# Mutations in a minibinder designed against a DUF2948 domain-containing protein

Target, a DUF2948 domain-containing protein from Pseudomonadota: MTFKNSVSPDPSDTSPNKEPLKLRAENPEDLTIISTFLQDALVPFIGMTHDPKTQTFSLLTHRFRWEKNPVLQAGSTLYERINALLNIHHVKNVQKKGLKDPHDPNQTLNLLCVTSEDNTIILTFSNNIQVQLSVEKMLVLLGDQNISWPTHHKPSHS

Starting minibinder: MSDYEIIADGFRKLAEYVENNPDEVDEDEILSIASETSEEVEDPETEALLDAQVFLLLLAAKAGKRDEFIEKAGEYRRYAEEKIKNN

Backbone model:
């Protein structure tokens, strides 16, 4: 029973009232918006995929839902994380920098921001890790996958 | 129980569910087992890995790839068991 159907418009209803994100960035200003929603997202290494045939780089992110108000439950503040797929298109080349163990598929990275410089999209993770993506043009899609769960941990970078 | 003991048990249950239901796989049951497991995991990075692994299992289930599901669930279970031994 992982989903609650919130169809009653009650003014006192404190259930999550934010719709799943579907965001598109074709320029650096839009990318900054996407980057804000991805702050401190957890990215398991197995969730990163580059398909050269479709020129797509995909990240399965475990993003913190910064846009959602926390809920008080049993005396504890409850936040939410949600699976969100980040798709980056028109990718010509992927360069990964700073990985301590590039052969461990079970490592999890902490995404800090997504930026761009010229024709390069830069994913900056904690611990001096970067993934640099050479692109023909910017097309970045962020979409929530409708799977969320509560957490008592708020990321401390804010 | 450590996070990795919880995770190993969760993947055991997921594999058993699919093994015991050869004609149909209910994605809501997969999500139910995964949610119960994830709620007990304390470390956020470990929970994120678990949820990525579950996502890959759901893709296999959606594609009707029953043997791939069982194989991957076994792989994820063995990884968790290795982490228990190394603690």
């Amino acid at each position: 029973m992982t989903f609650k159907n919130s169809v009653s418009p009650d003014p006192s209803d404190t259930s999550p009232n934010k719709e799943p994100l579907k965001l598109r960035a074709e320029n650096p200003e839009d990318l900054t918006i996407i980057s804000t929603f991805l702050q401190d997202a957890l990215v398991p290494f197995i969730g990163m995929t580059h398909d050269p045939k479709t020129q797509t780089f995909s990240l399965l992110t475990h993003r913190f839902r910064w846009e959602k108000n926390p809920v008080l439950q049993a005396g504890s503040t409850l936040y939410e994380r949600i699976n969100a797929l980040l798709n980056i298109h028109h990718v010509k080349n992927v360069q990964k920098k700073g990985l301590k163990d590039p052969h461990d598929p079970n490592q999890t990275l902490n995404l800090l921001c997504v930026t761009s410089e010229d024709n390069t999209i830069i994913l900056t993770f904690s611990n001096n890790i970067q993934v640099q993506l050479s692109v023909e043009k910017m097309l970045v899609l962020l979409g929530d996958q409708n799977i969320s769960w509560p957490t008592h941990h708020k990321p401390s970078h804010s | 129980m450590s996070d990795y003991e919880i995770i190993a048990d969760g993947f055991r249950k997921l594999a058993e569910y699919v093994e015991n239901n050869p004609d149909e796989v209910d994605e809501d049951e997969i999500l139910s087992i995964a949610s119960e497991t994830s709620e007990e995991v304390e470390d956020p990075e470990t929970e994120a890995l678990l949820d990525a692994q579950v996502f890959l299992l759901l893709l296999a289930a959606k594609a009707g790839k029953r043997d791939e599901f069982i194989e991957k669930a076994g792989e994820y279970r063995r990884y968790a068991e290795e982490k228990i031994k190394n603690n």

All structures and changes in binding described here were computed from modelled interfaces, not measured.

## Candidate 1: Leu49Lys + Ala52Glu

With Leu49Lys + Ala52Glu, predicted binding was weaker than for the starting design, which remained the baseline. In the binder's third helix, Leu49 had packed against target Ile46 and Asn106, and Ala52 against target Pro44 and Ile46. The candidate could not be placed reliably. Charged side chains probably suited this largely nonpolar patch poorly, although their separate effects were unknown.

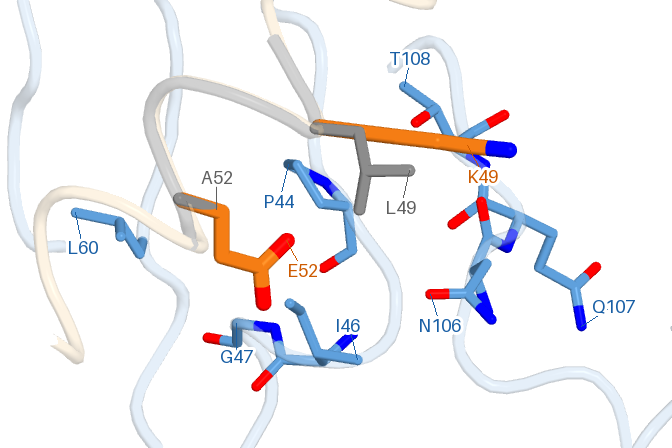
Leu49Lys + Ala52Glu overlaid on the earlier pose near target Pro44, Ile46 and Asn106, with old side chains gray, new ones orange and target residues blue. Here and below, any dashes link polar atoms that lie close in one sampled model; the discussion ignores those that don't recur across predictions.

## Candidate 2: Pro44Asp + Glu47Gln

The modelled interface improved with Pro44Asp + Glu47Gln, and the pair entered the baseline. Both positions lay in the third helix, where binder Pro44 had only grazed target Leu42 and His153, and Glu47 target His62 and Trp149. In a shifted pose, Asp44 formed a salt bridge with target Arg81 and a hydrogen bond to Thr151, while Gln47 rested against Trp149. Either mutation, or both, could have produced the gain.

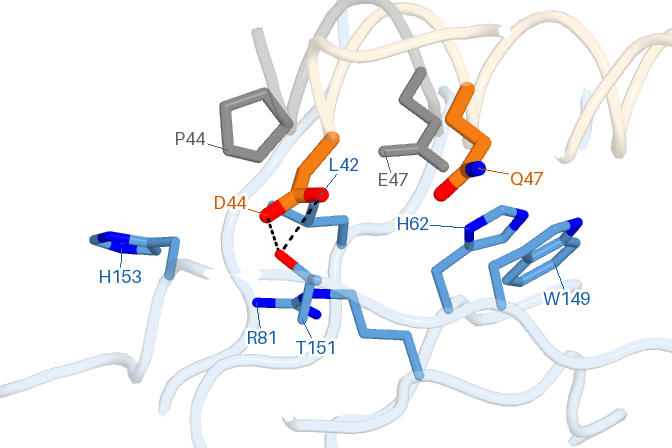
Pro44Asp + Glu47Gln with target residues including Arg81, Trp149 and Thr151.

## Candidate 3: Tyr79Arg

Tyr79Arg was far inferior by the score and was not retained. Tyr79, in the binder's fourth helix, had lain against Asn106 in a target loop, whereas the arginine variant had no dependable pose. A flexible, charged chain may have been a poor substitute for the flat aromatic ring.

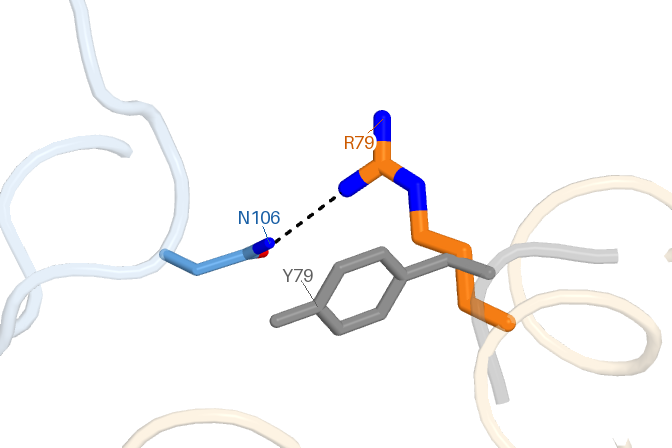
Tyr79Arg beside target Asn106.

## Candidate 4: Gln47Arg

The Gln47Arg candidate was predicted to bind much more tightly and became the baseline. Gln47 had packed against target Trp149; after a shift in pose, Arg47 lay against both Trp149 and His62. Arginine's length and planar guanidinium group plausibly suited these aromatic neighbours.

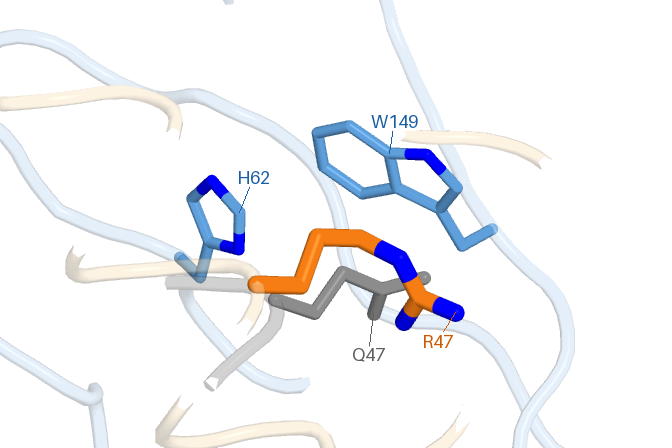
Gln47Arg with target His62 and Trp149.

## Candidate 5: Ser38Thr + Phe55Tyr

The modelled interface deteriorated sharply with Ser38Thr + Phe55Tyr, leaving the baseline unchanged. Ser38, in the binder's second helix, had made no persistent target contact, while Phe55, in the third, had packed against target Leu60. No reliable pose emerged. An added hydroxyl near that leucine might have been costly, but this candidate could not separate the mutations.

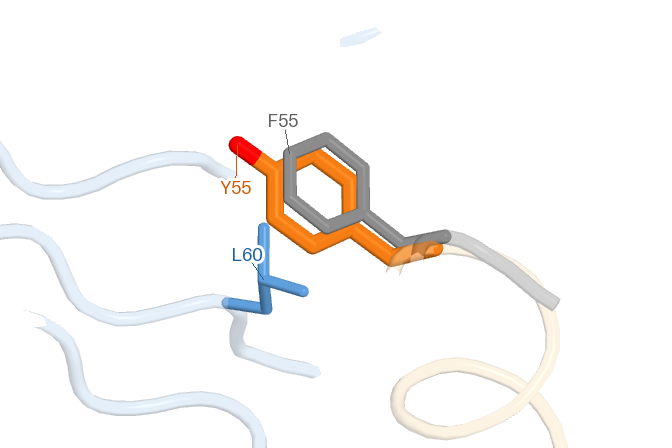
Ser38Thr + Phe55Tyr overlaid on the earlier pose, showing Phe55Tyr near target Leu60.

## Candidate 6: Glu45Asp + Tyr79Met

Predicted binding was much weaker for Glu45Asp + Tyr79Met, and neither was kept. Glu45, in the binder's third helix, had rested on target Leu42 and Thr108, and Tyr79 on Asn106. The candidate's placement was uncertain. Aspartate's shorter reach, the loss of the aromatic ring, or both may have been responsible.

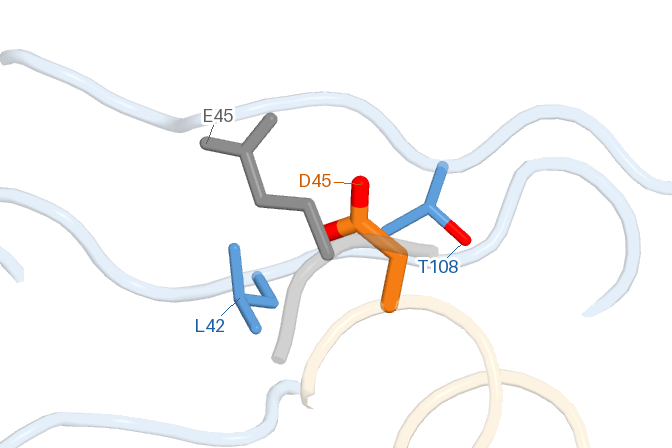
The Glu45Asp mutation with target Leu42 and Thr108.

## Candidate 7: Tyr79Arg

Tyr79Arg, now on the Arg47 baseline, scored as far inferior and was discarded. This time the arginine packed against target Asn106, as tyrosine had, so the contacts did not explain the loss.

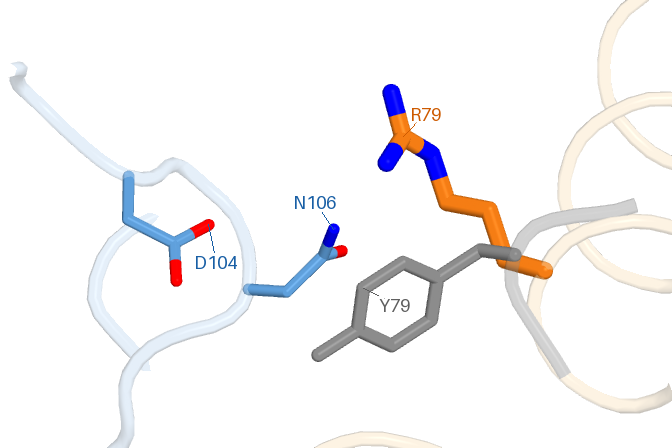
Tyr79Arg with target Asp104 and Asn106.

## Candidate 8: Ala52Gln

Ala52Gln caused a large deterioration of the modelled interface, so alanine stayed. Its methyl group had fitted against target Pro44 and Ile46, and the glutamine variant lacked a trustworthy pose. As with the earlier glutamate, a longer, polar side chain probably fitted poorly into this close nonpolar contact.

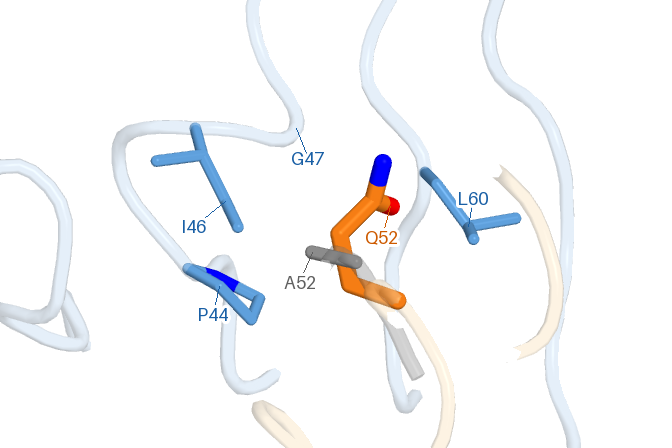
Ala52Gln with target Pro44, Ile46, Gly47 and Leu60.

## Candidate 9: Ser38Thr

Ser38Thr alone left predicted binding essentially unchanged, and the baseline kept serine. Neither residue engaged the target consistently. By inference, Phe55Tyr was the likelier cause of the loss in candidate 5.

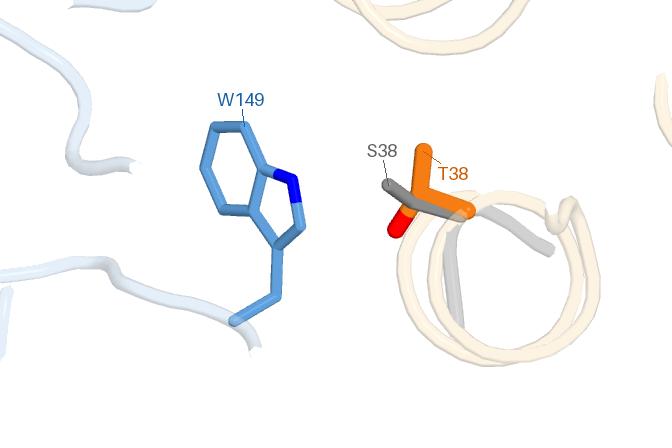
Ser38Thr near target Trp149.

## Candidate 10: Ala48Leu

The Ala48Leu candidate was predicted to bind far more weakly and was set aside. Ala48, in the binder's third helix, had packed against target Pro44 and His62. Leucine kept these contacts and reached Thr108, while binder Phe55 gained packing on target Leu85 and Tyr79 a hydrogen bond to Asn106. However, binder Asp44 lost its salt bridge to target Arg81 and its hydrogen bond to Thr151, and Glu45 lost contact with Leu42. The added bulk apparently disrupted interactions worth more than those it created.

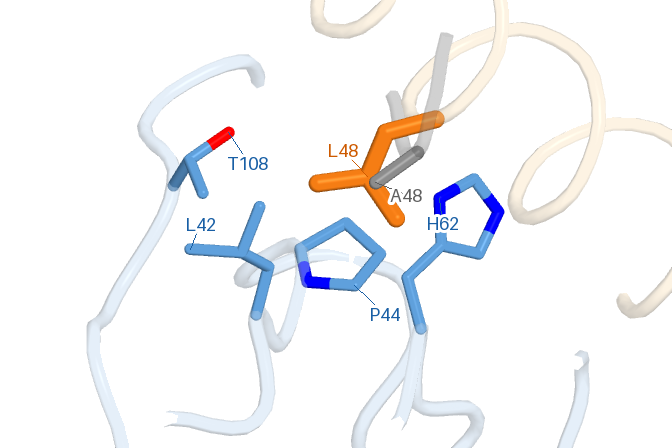
Ala48Leu with target Leu42, Pro44, His62 and Thr108.

## Candidate 11: Asp51Leu

Asp51Leu gave stronger predicted binding and was carried forward. Asp51, in the binder's third helix, had packed against and hydrogen-bonded to target His62; Leu51 instead lay against Asn83 and Trp149. Binder Arg47 now hydrogen-bonded to His62, and Ser38 gained packing and a hydrogen bond with Trp149. Leucine probably suited the tryptophan's nonpolar surface, with Arg47 compensating for the lost polar contact.

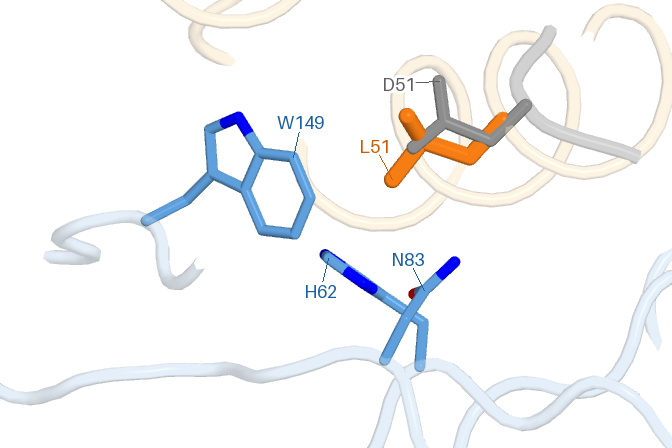
Asp51Leu with target His62, Asn83 and Trp149.

## Candidate 12: Leu49Phe + Tyr79Arg

By the score, Leu49Phe + Tyr79Arg was greatly inferior to the Leu51 baseline, which stood. Binder Leu49 had contacted target Ile46 and shared Asn106 with Tyr79; the candidate had no well-defined pose. Phenylalanine may have crowded this site, but the earlier losses with Tyr79Arg alone left its contribution unresolved.

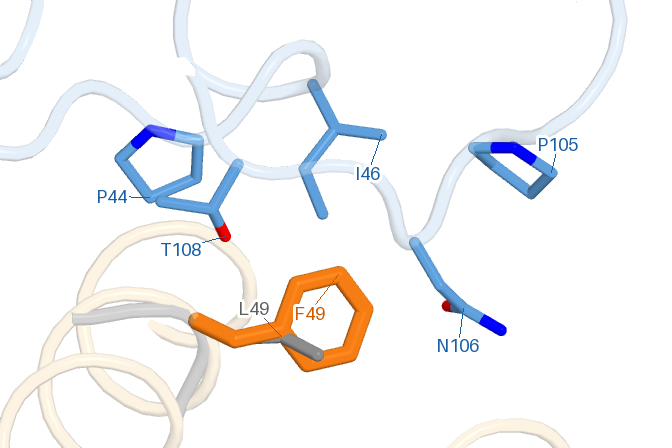
The Leu49Phe mutation with target residues including Ile46, Asn106 and Thr108.

## Candidate 13: Asp44Gln

The modelled interface deteriorated markedly with Asp44Gln, and aspartate was retained. Like Asp44, the glutamine packed against target Arg81 and hydrogen-bonded to Thr151, and it also touched Leu42. Its link to Arg81, however, was a hydrogen bond in place of the salt bridge, suggesting that the negative charge mattered.

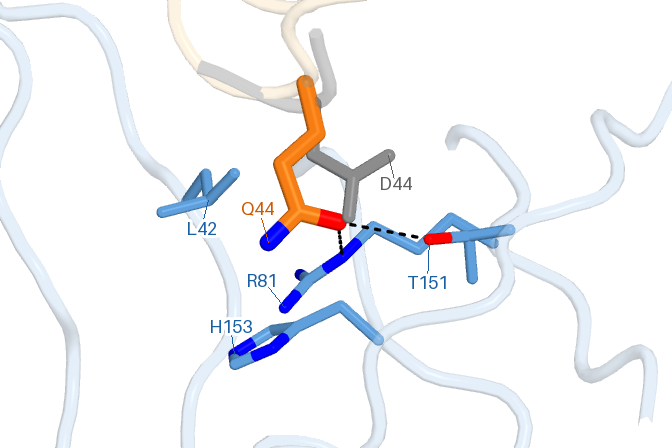
Asp44Gln with target Leu42, Arg81, Thr151 and His153.

## Candidate 14: Tyr79Arg

On the Leu51 baseline, Tyr79Arg made predicted binding much weaker and was not adopted. Where tyrosine had packed against target Asn106, arginine hydrogen-bonded to it and touched Pro105. These contacts offered no clear explanation; the ring may have provided a better fit or supported the binder's own fold.

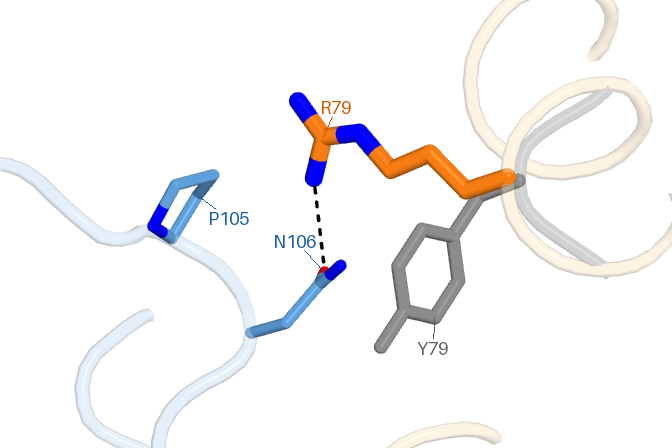
Tyr79Arg with target Pro105 and Asn106.

## Candidate 15: Arg47Met

Arg47Met was predicted to bind much more weakly, so the baseline kept arginine. Methionine still packed against target Trp149 but lost the packing and hydrogen bond with His62, and the pose shifted. The binder's Ala48 backbone and Leu51 picked up contacts with His62, while Ser38 lost Trp149 and Leu51 lost Asn83. Like glutamine, methionine seemed unable to span both target rings as arginine did.

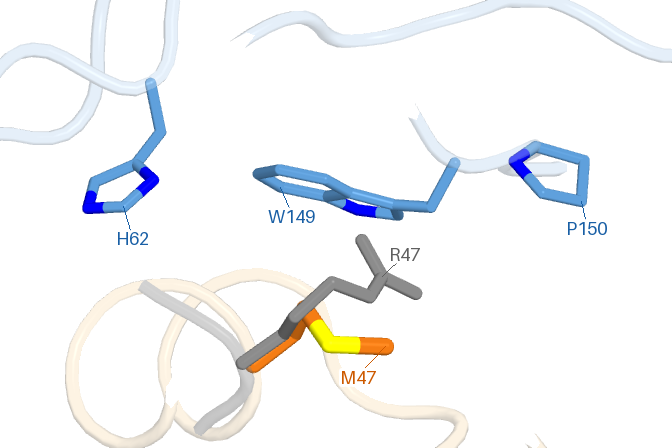
Arg47Met with target His62, Trp149 and Pro150.

## Final design

The best design was candidate 11, carrying Pro44Asp + Glu47Arg + Asp51Leu relative to the start. Its interface was modelled with confidence, and its predicted binding was much stronger than that of the starting design.

Final sequence: MSDYEIIADGFRKLAEYVENNPDEVDEDEILSIASETSEEVEDDETRALLLAQVFLLLLAAKAGKRDEFIEKAGEYRRYAEEKIKNN

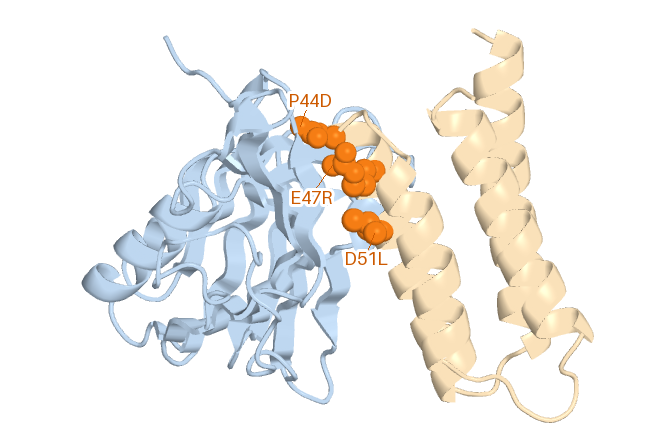
The final complex, with the target pale blue, the binder pale orange and side chains differing from the start as orange spheres.

## What the predictions favored

The binder's third helix carried most of the modelled interface. The predictions favored a negative charge at position 44, facing target Arg81 and Thr151; arginine at 47, spanning His62 and Trp149; and leucine over aspartate at 51, against Asn83 and Trp149. Binder Ser38 also engaged Trp149 in the final pose.

Small side chains were preferred at binder Ala48 and Ala52, on either side of target Pro44. Nonpolar packing came from binder Leu49 and Leu56 against target Ile46, and Phe55 against Leu60, while Glu45 rested on Thr108 and Tyr79 on Asn106. Of these, Leu56 was never varied, and Glu45, Leu49 and Phe55 were changed only in pairs of mutations, so their requirements were less certain.

The predictions argued against enlarging either alanine, removing the charge at 44, replacing Arg47 with glutamine or methionine, or exchanging Tyr79 for arginine, even where new contacts appeared. More tentatively, they favored keeping charged or polar groups away from target Ile46 and Leu60.